Biochemist: The target is the spore protease YyaC from Bacillota: MTELALNCRTDRPAISRIHIDDSLAAMKLATELYQRLSEADLEAGRRPIVLLCIGTDRSTGDALGPLVGSQLRRVGQNLFSVYGTLEEPVHATNLEQVITEIQVKYQNPYIIAVDACLGNPENIGYVNIVNGPLKPGAGVKKTLPAVGEMHITGVVNVGGFMEYMILQSTRLNIVMQIANVIADGLKQTIYNHKQAAAALDRRA

The starting minibinder is: MLKIKVPEGFKDPYFYRILAFMQRSIEAFNAGELDEDDKELFFSQAKAFNESKYLADYEVYEEGGKWYLRRK

Structure prediction before any mutation:
Amino acid sequence: MTELALNCRTDRPAISRIHIDDSLAAMKLATELYQRLSEADLEAGRRPIVLLCIGTDRSTGDALGPLVGSQLRRVGQNLFSVYGTLEEPVHATNLEQVITEIQVKYQNPYIIAVDACLGNPENIGYVNIVNGPLKPGAGVKKTLPAVGEMHITGVVNVGGFMEYMILQSTRLNIVMQIANVIADGLKQTIYNHKQAAAALDRRA
Amino acid sequence: MLKIKVPEGFKDPYFYRILAFMQRSIEAFNAGELDEDDKELFFSQAKAFNESKYLADYEVYEEGGKWYLRRK
């Protein structure tokens, strides 16, 4: 059984780190995402934005991506094309196939990858926002492709020895808390985008 | 309404971005431009704003059917 149950690790301090206990966590995430999308010149709508949520609910520690994806799939919105949900997960066995499907369907997609990760104990509950591709899962085979132009990770548990078992025994509660913050931040990013468009129309 | 700009060289990017966003949201609300779902999000954001220790010097409040941002 090949799994993406193991999470990716950041080798560097997160460029932006937001703790889920911050009462403004979703708002901070939304402003950070909006700023990064603006810097990538995505407001003009010329490049489709894909939200690629990686993981599976077969392990609680690896369920972060699908939990976010399922929440975003339910929102009536057209900013993000969403891949990876609890019903239709994207994980090791189909990741390359799904990336190919995305590349065929969209011209020059901007991919935002979402995944759980493991880290130091003091980092549990942090959401990291990083420009550049995500390497799927800590301990995942190095033959899996790095994916995306930006990624969001949530630290669900400690990394280190026997990461399989860590992911399987991770409490769903922390994973849900992180997923809710990420999903709320993404929903607020959609809202910020709508307001920016409305402000431009008022000037016309 | 309070005019908010991020000072050049300011190292806390969230503080002034949140203030600027909240101010724009208030302007959209007062102009009658928010649908019901967006109003729900606006009220949630205003609540989080007012409860935050990070923004303790500021508040958003409602007066006469319109919302405002002020420094305490």

Structural biologist: All structures and binding changes here are computed predictions, not experimental observations.

Biochemist: How does predicted affinity change with the binder mutations F to I at position 21 and S to F at position 52?

Structural biologist: It falls sharply, so the start remains the parent sequence, our best so far. There, binder F21 rests against target N192, and binder S52 against target L24. The variant cannot be placed reliably on the target, so its contacts cannot tell us which mutation is responsible.

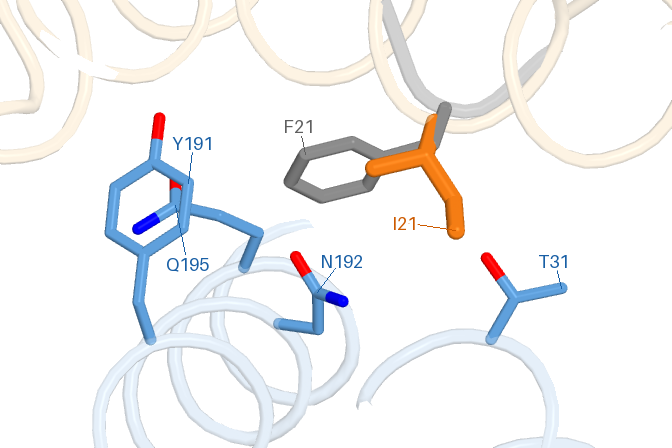
F to I at position 21, with the old side chain gray, the new one orange, and target T31, Y191, N192 and Q195 blue. In every panel, a dashed line is a polar contact in that particular model; the discussion ignores those that don't recur across predictions.

Biochemist: My colleague thinks A to N at position 28 with Y to E at position 54 weakens binding. Is that true?

Structural biologist: No, predicted binding is stronger, and both are carried forward. Binder A28 only grazes target Q195, whereas asparagine lies against target Y191 and Q195 and hydrogen-bonds to N192. Binder E54 trades tyrosine's packing on target L24 and K28 for a salt bridge to K28, despite the like charge of target D22 nearby. Either new polar contact could contribute.

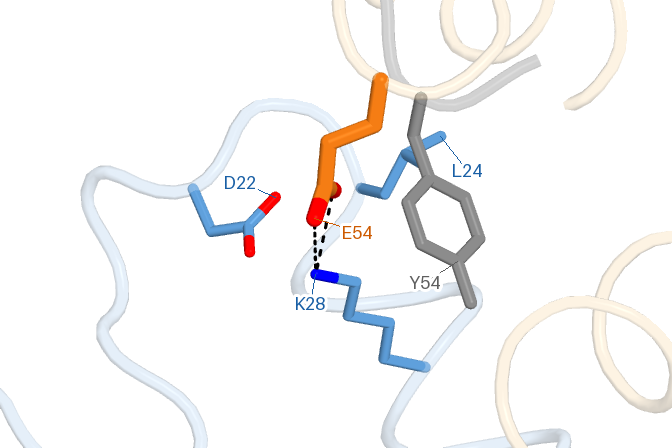
Y to E at position 54, with target D22, L24 and K28.

Biochemist: Should we consider F to I at position 49 a downgrade?

Structural biologist: No, it is a large predicted upgrade and joins the parent sequence. Both side chains reach target M27 from the binder's second helix, but with isoleucine the binder shifts. Binder M1 now meets target Y34, L37 and S38, while binder R17 loses its salt bridge to target E32. The smaller side chain may allow better overall seating.

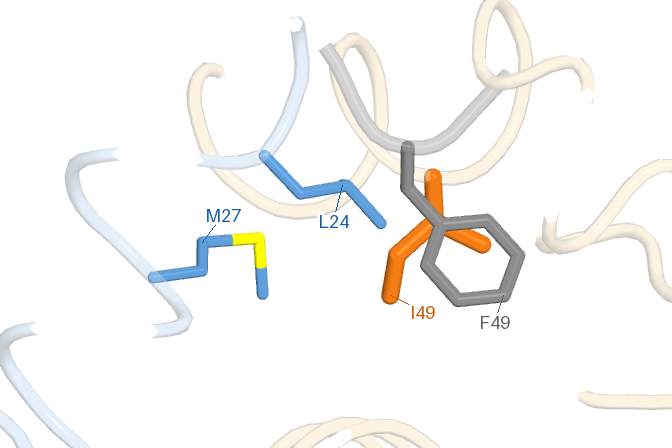
F to I at position 49, with target L24 and M27.

Biochemist: Good or bad for binding: E to D at position 27?

Structural biologist: Neither, by prediction, so the parent sequence stands. Binder E27 only brushes target R202, and the shorter aspartate has no lasting target contact. There seems little to lose here.

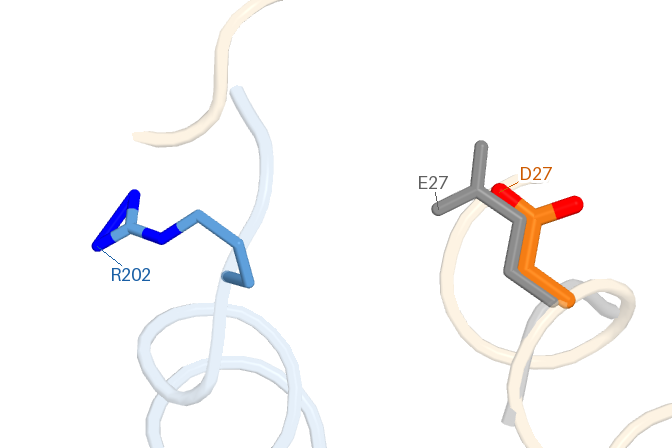
E to D at position 27, with target R202.

Biochemist: Describe the effect of S to T at position 25 together with E to V at position 27.

Structural biologist: Predicted affinity falls, and neither is kept. Binder S25 sits against target Y191 and hydrogen-bonds to it; threonine keeps the contact but loses the bond, perhaps because its extra methyl group turns the hydroxyl away. Binder position 27 hardly reaches target R202 either way. That makes threonine the likelier cause, though this trial does not isolate it.

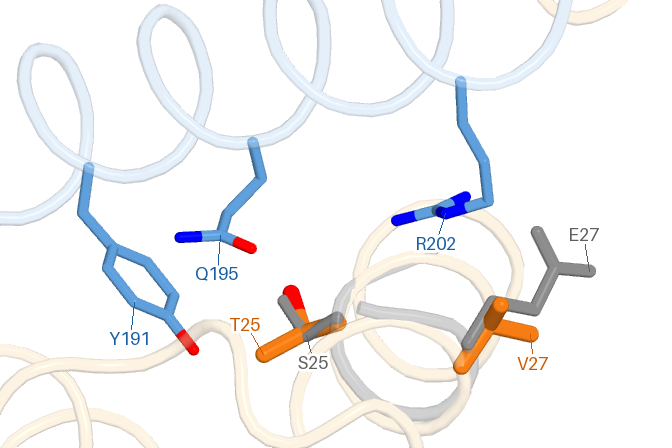
S to T at position 25 and E to V at position 27, with target Y191, Q195 and R202.

Biochemist: Does E to W at position 33 weaken binding, as my colleague suspects?

Structural biologist: No, predicted binding is comparable, and glutamate stays. From a binder loop, E33 lies along target R202 and forms a salt bridge with it. Tryptophan keeps only the packing, and binder N28 also loses a hydrogen bond to that arginine. Aromatic rings pair well with arginine, which may compensate, or the bridge may simply matter little.

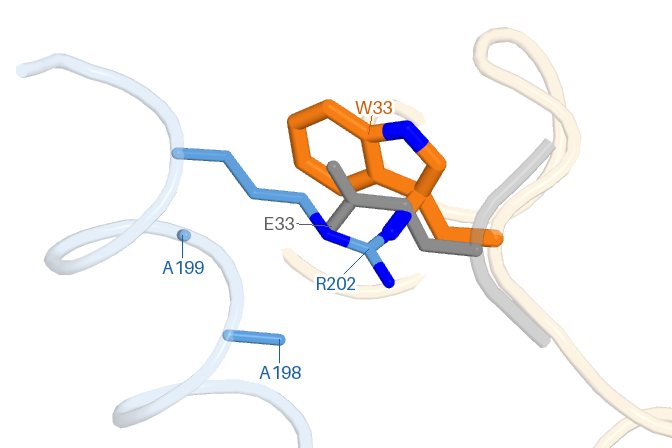
E to W at position 33, with target A198, A199 and R202.

Biochemist: We would like to know whether I to N at position 49 is a step down.

Structural biologist: Yes, a large one in the prediction, so isoleucine is retained. Binder I49 nestles against target M27, while asparagine leaves it and merely skims target L24. A polar amide is probably a poor partner for these two hydrophobic side chains.

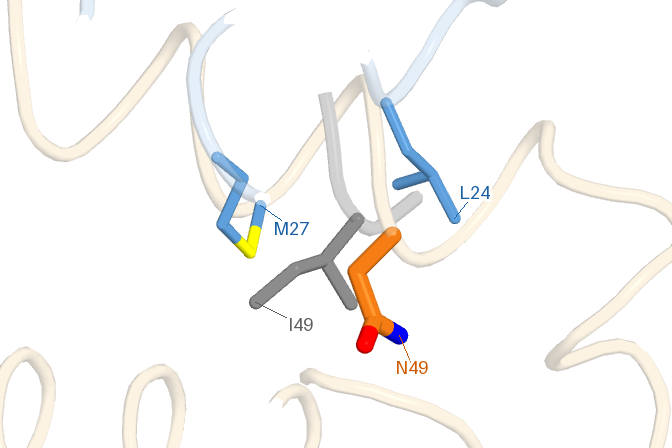
I to N at position 49, with target L24 and M27.

Biochemist: Is I to W at position 49 good or bad for binding?

Structural biologist: It is predicted to be very bad, and is dropped. Tryptophan still reaches target M27, but the binder moves and its M1 loses target Y34, L37 and S38, the contacts gained when isoleucine replaces phenylalanine. Together, the variants suggest that this position needs a side chain both hydrophobic and compact.

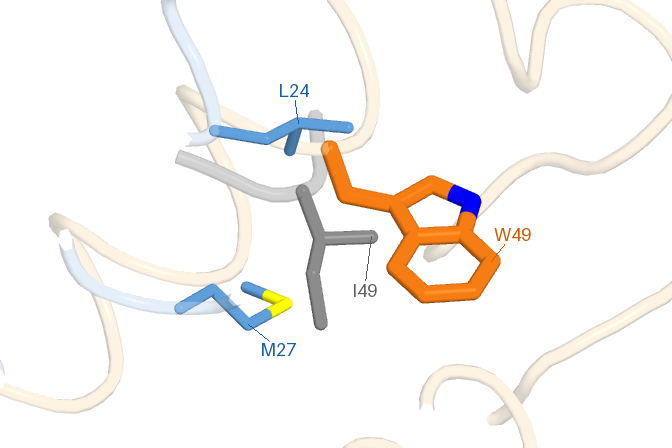
I to W at position 49, with target L24 and M27.

Biochemist: What happens to affinity with I to A at position 18 plus F to L at position 21?

Structural biologist: Predicted affinity drops steeply, so the parent sequence is unchanged. Binder I18 spans target L24, M27 and K28, whereas alanine scarcely reaches T31. Binder Q45 and I49 also lose target M27. Leucine at binder position 21 keeps phenylalanine's partners, target Y34 and N192, so I suspect the lost packing around M27, although both mutations may contribute.

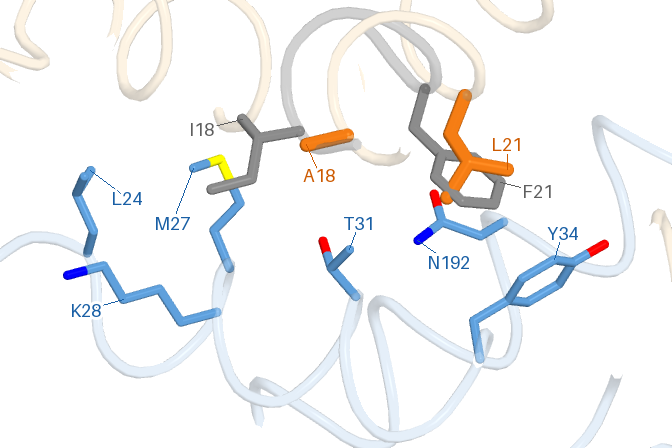
I to A at position 18 and F to L at position 21, with target L24, M27, K28, T31, Y34 and N192.

Biochemist: My colleague expects poorer binding from R to N at position 24. What is your opinion?

Structural biologist: Modelled binding is similar, and the mutation is not adopted. Binder R24 lies across target Q195 and A199; asparagine instead hydrogen-bonds to the backbone of Q195. One interaction may roughly replace the other.

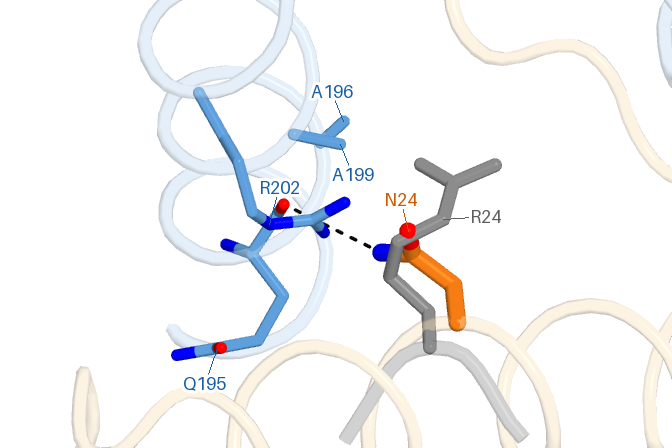
R to N at position 24, with target Q195, A196, A199 and R202.

Biochemist: Would you call Y to L at position 14 a downgrade?

Structural biologist: No, it is a predicted upgrade and enters the parent sequence. Binder Y14 leans only on target K28 at this stage, while leucine fits against K28, T31 and E32. Binder I18 gains target T31 too. The smaller side chain plausibly lets the binder's first helix settle more snugly against this target helix.

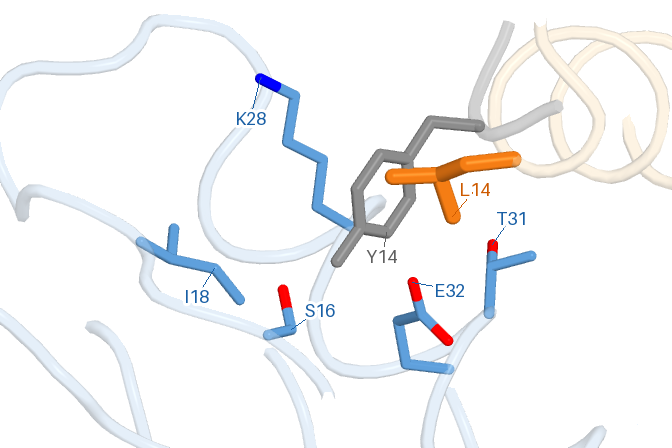
Y to L at position 14, with target K28, T31 and E32.

Biochemist: Good or bad: S to Y at position 25?

Structural biologist: Very bad for predicted binding, so serine stays. Tyrosine still touches target Y191 but lacks serine's hydrogen bond, and binder M1 comes away from target Y34, L37 and S38. Given that threonine also loses that bond, I infer that this spot suits a small hydroxyl-bearing residue.

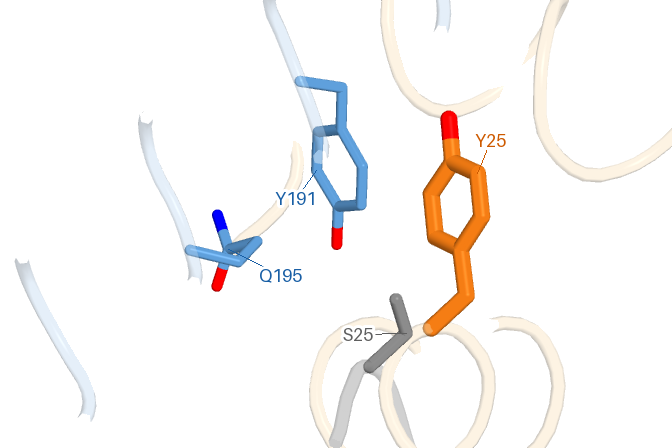
S to Y at position 25, with target Y191 and Q195.

Biochemist: Describe the change in affinity from F to L at position 15.

Structural biologist: Predicted affinity holds steady, and phenylalanine remains. Binder F15 rests on target L24 and K28, which leucine only just reaches. That packing apparently adds little.

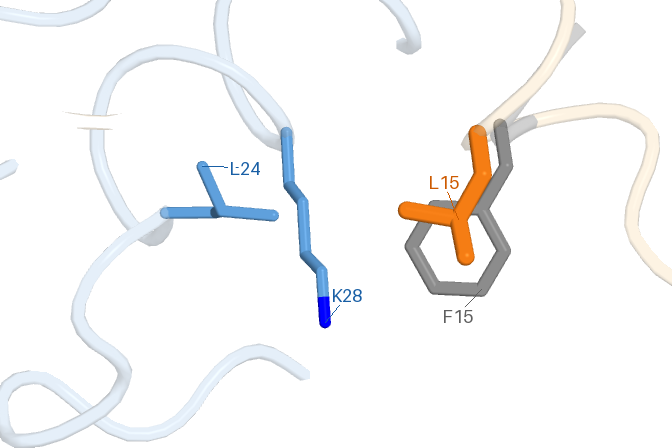
F to L at position 15, with target L24 and K28.

Biochemist: Is it true, as my colleague believes, that E to Q at position 33 makes binding poorer?

Structural biologist: No, computed binding is comparable, and the parent sequence stands. Glutamine stays against target R202, with a hydrogen bond replacing the salt bridge. Like the tryptophan trial, this suggests that binder position 33 can do without its negative charge.

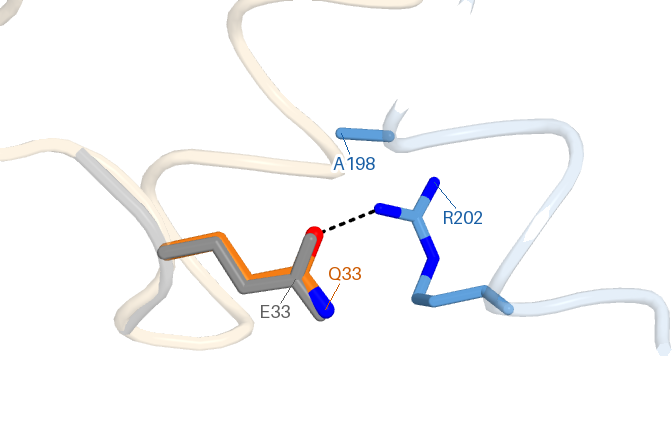
E to Q at position 33, with target A198 and R202.

Biochemist: Should R to I at position 24 with L to M at position 41 count as a downgrade?

Structural biologist: No, the prediction is an upgrade, and both are carried forward. Binder I24 keeps target Q195 but gives up arginine's contacts with A196 and A199. In the second helix, binder L41 touches only target Y191, while the longer, flexible methionine also reaches K187 and Q188. Binder L2 gains target L200 as well. Broader packing might help, as might removing a positive charge near target R203, but neither mutation can be credited alone.

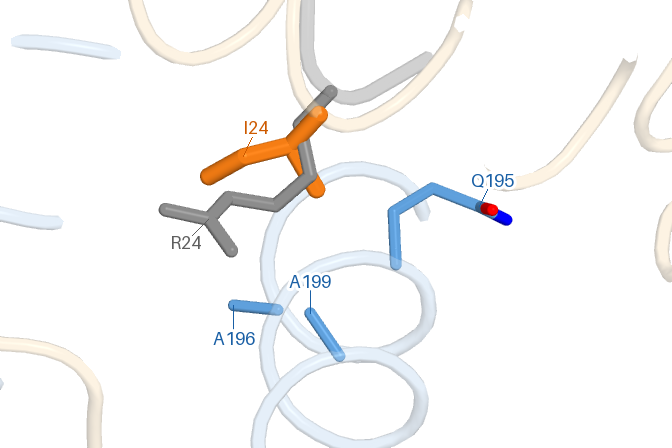
R to I at position 24, with target Q195, A196 and A199.

Biochemist: Good or bad for binding: I to R at position 18 with N to A at position 28?

Structural biologist: Bad, according to the prediction, and both are discarded. Arginine keeps isoleucine's contacts with target M27, K28 and T31, but puts a positive charge beside a methionine and a lysine. Alanine loses the hydrogen bonds that binder N28 now makes to target Q195, including its backbone, and R202. Either change could be costly.

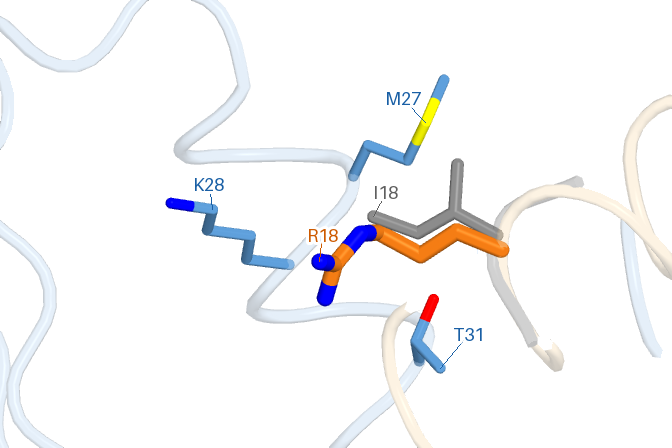
I to R at position 18, with target M27, K28 and T31.

Biochemist: How does affinity respond to R to K at position 17?

Structural biologist: Predicted affinity is about level, so arginine is kept. Both residues lie against target T31 and hydrogen-bond to Q35, although lysine loses the packing on Q35. Either long hydrogen-bond donor seems adequate.

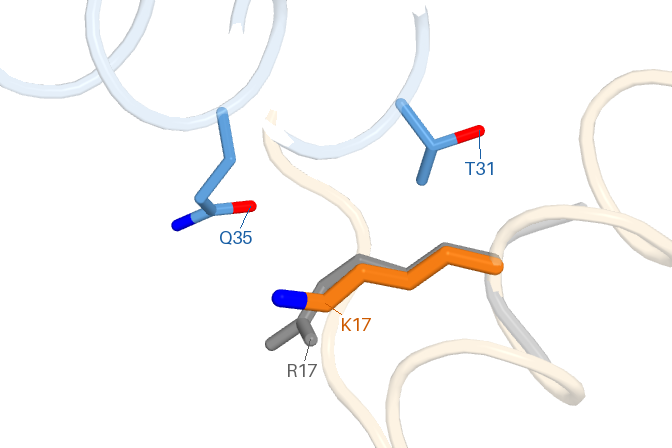
R to K at position 17, with target T31 and Q35.

Biochemist: My colleague thinks M to Q at position 41 weakens binding. Do you agree?

Structural biologist: No, binding is predicted to be much the same, and methionine stays. Glutamine holds on to target Y191 but loses K187 and Q188. The contacts do not explain why that costs so little, which cautions against attributing the earlier paired gain to methionine's reach.

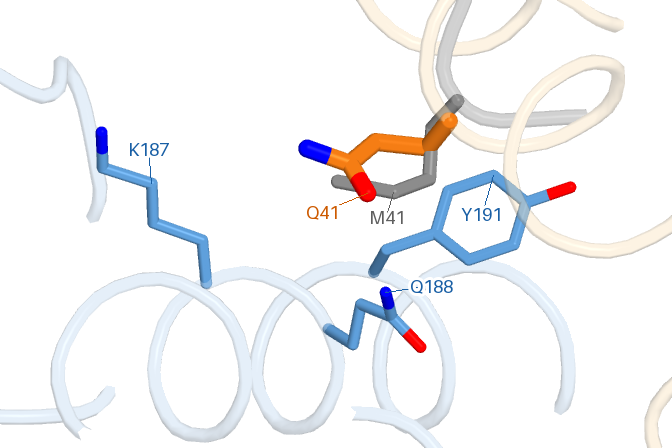
M to Q at position 41, with target K187, Q188 and Y191.

Biochemist: Which design ranks highest overall?

Structural biologist: The one combining Y to L at position 14, R to I at position 24, A to N at position 28, L to M at position 41, F to I at position 49 and Y to E at position 54. It is predicted to bind far better than the start, with a confidently modelled interface.

Its sequence is: MLKIKVPEGFKDPLFYRILAFMQISIENFNAGELDEDDKEMFFSQAKAINESKELADYEVYEEGGKWYLRRK

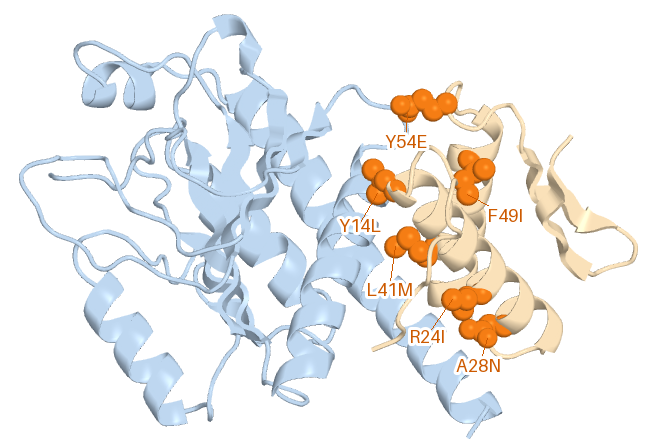
The whole final complex, with the target pale blue, the binder pale orange and side chains that differ from the start as orange spheres.

Biochemist: What does this target want from a binder?

Structural biologist: The predictions favor medium-sized hydrophobic side chains along the target helix bearing M27, K28 and T31. The clearest case is isoleucine at binder position 49, where phenylalanine, tryptophan and asparagine all fare far worse. Leucine beats tyrosine at position 14, and isoleucine looks worth keeping at 18, though that evidence comes from paired mutations. The same caveat applies to binder F21, against target Y34 and N192. The best designs also seat binder M1 against target Y34, L37 and S38.

Along the target helix bearing Y191, Q195 and R202, they favor well-placed hydrogen bonds, from a small serine at binder position 25 and probably asparagine at 28. Binder positions 15, 17, 24, 27, 33 and 41 tolerate the single substitutions tried, and the salt bridge from 33 appears optional. The predictions argue against aromatic or polar residues at 49, extra bulk at 25 and, less certainly, a tiny or charged side chain at 18.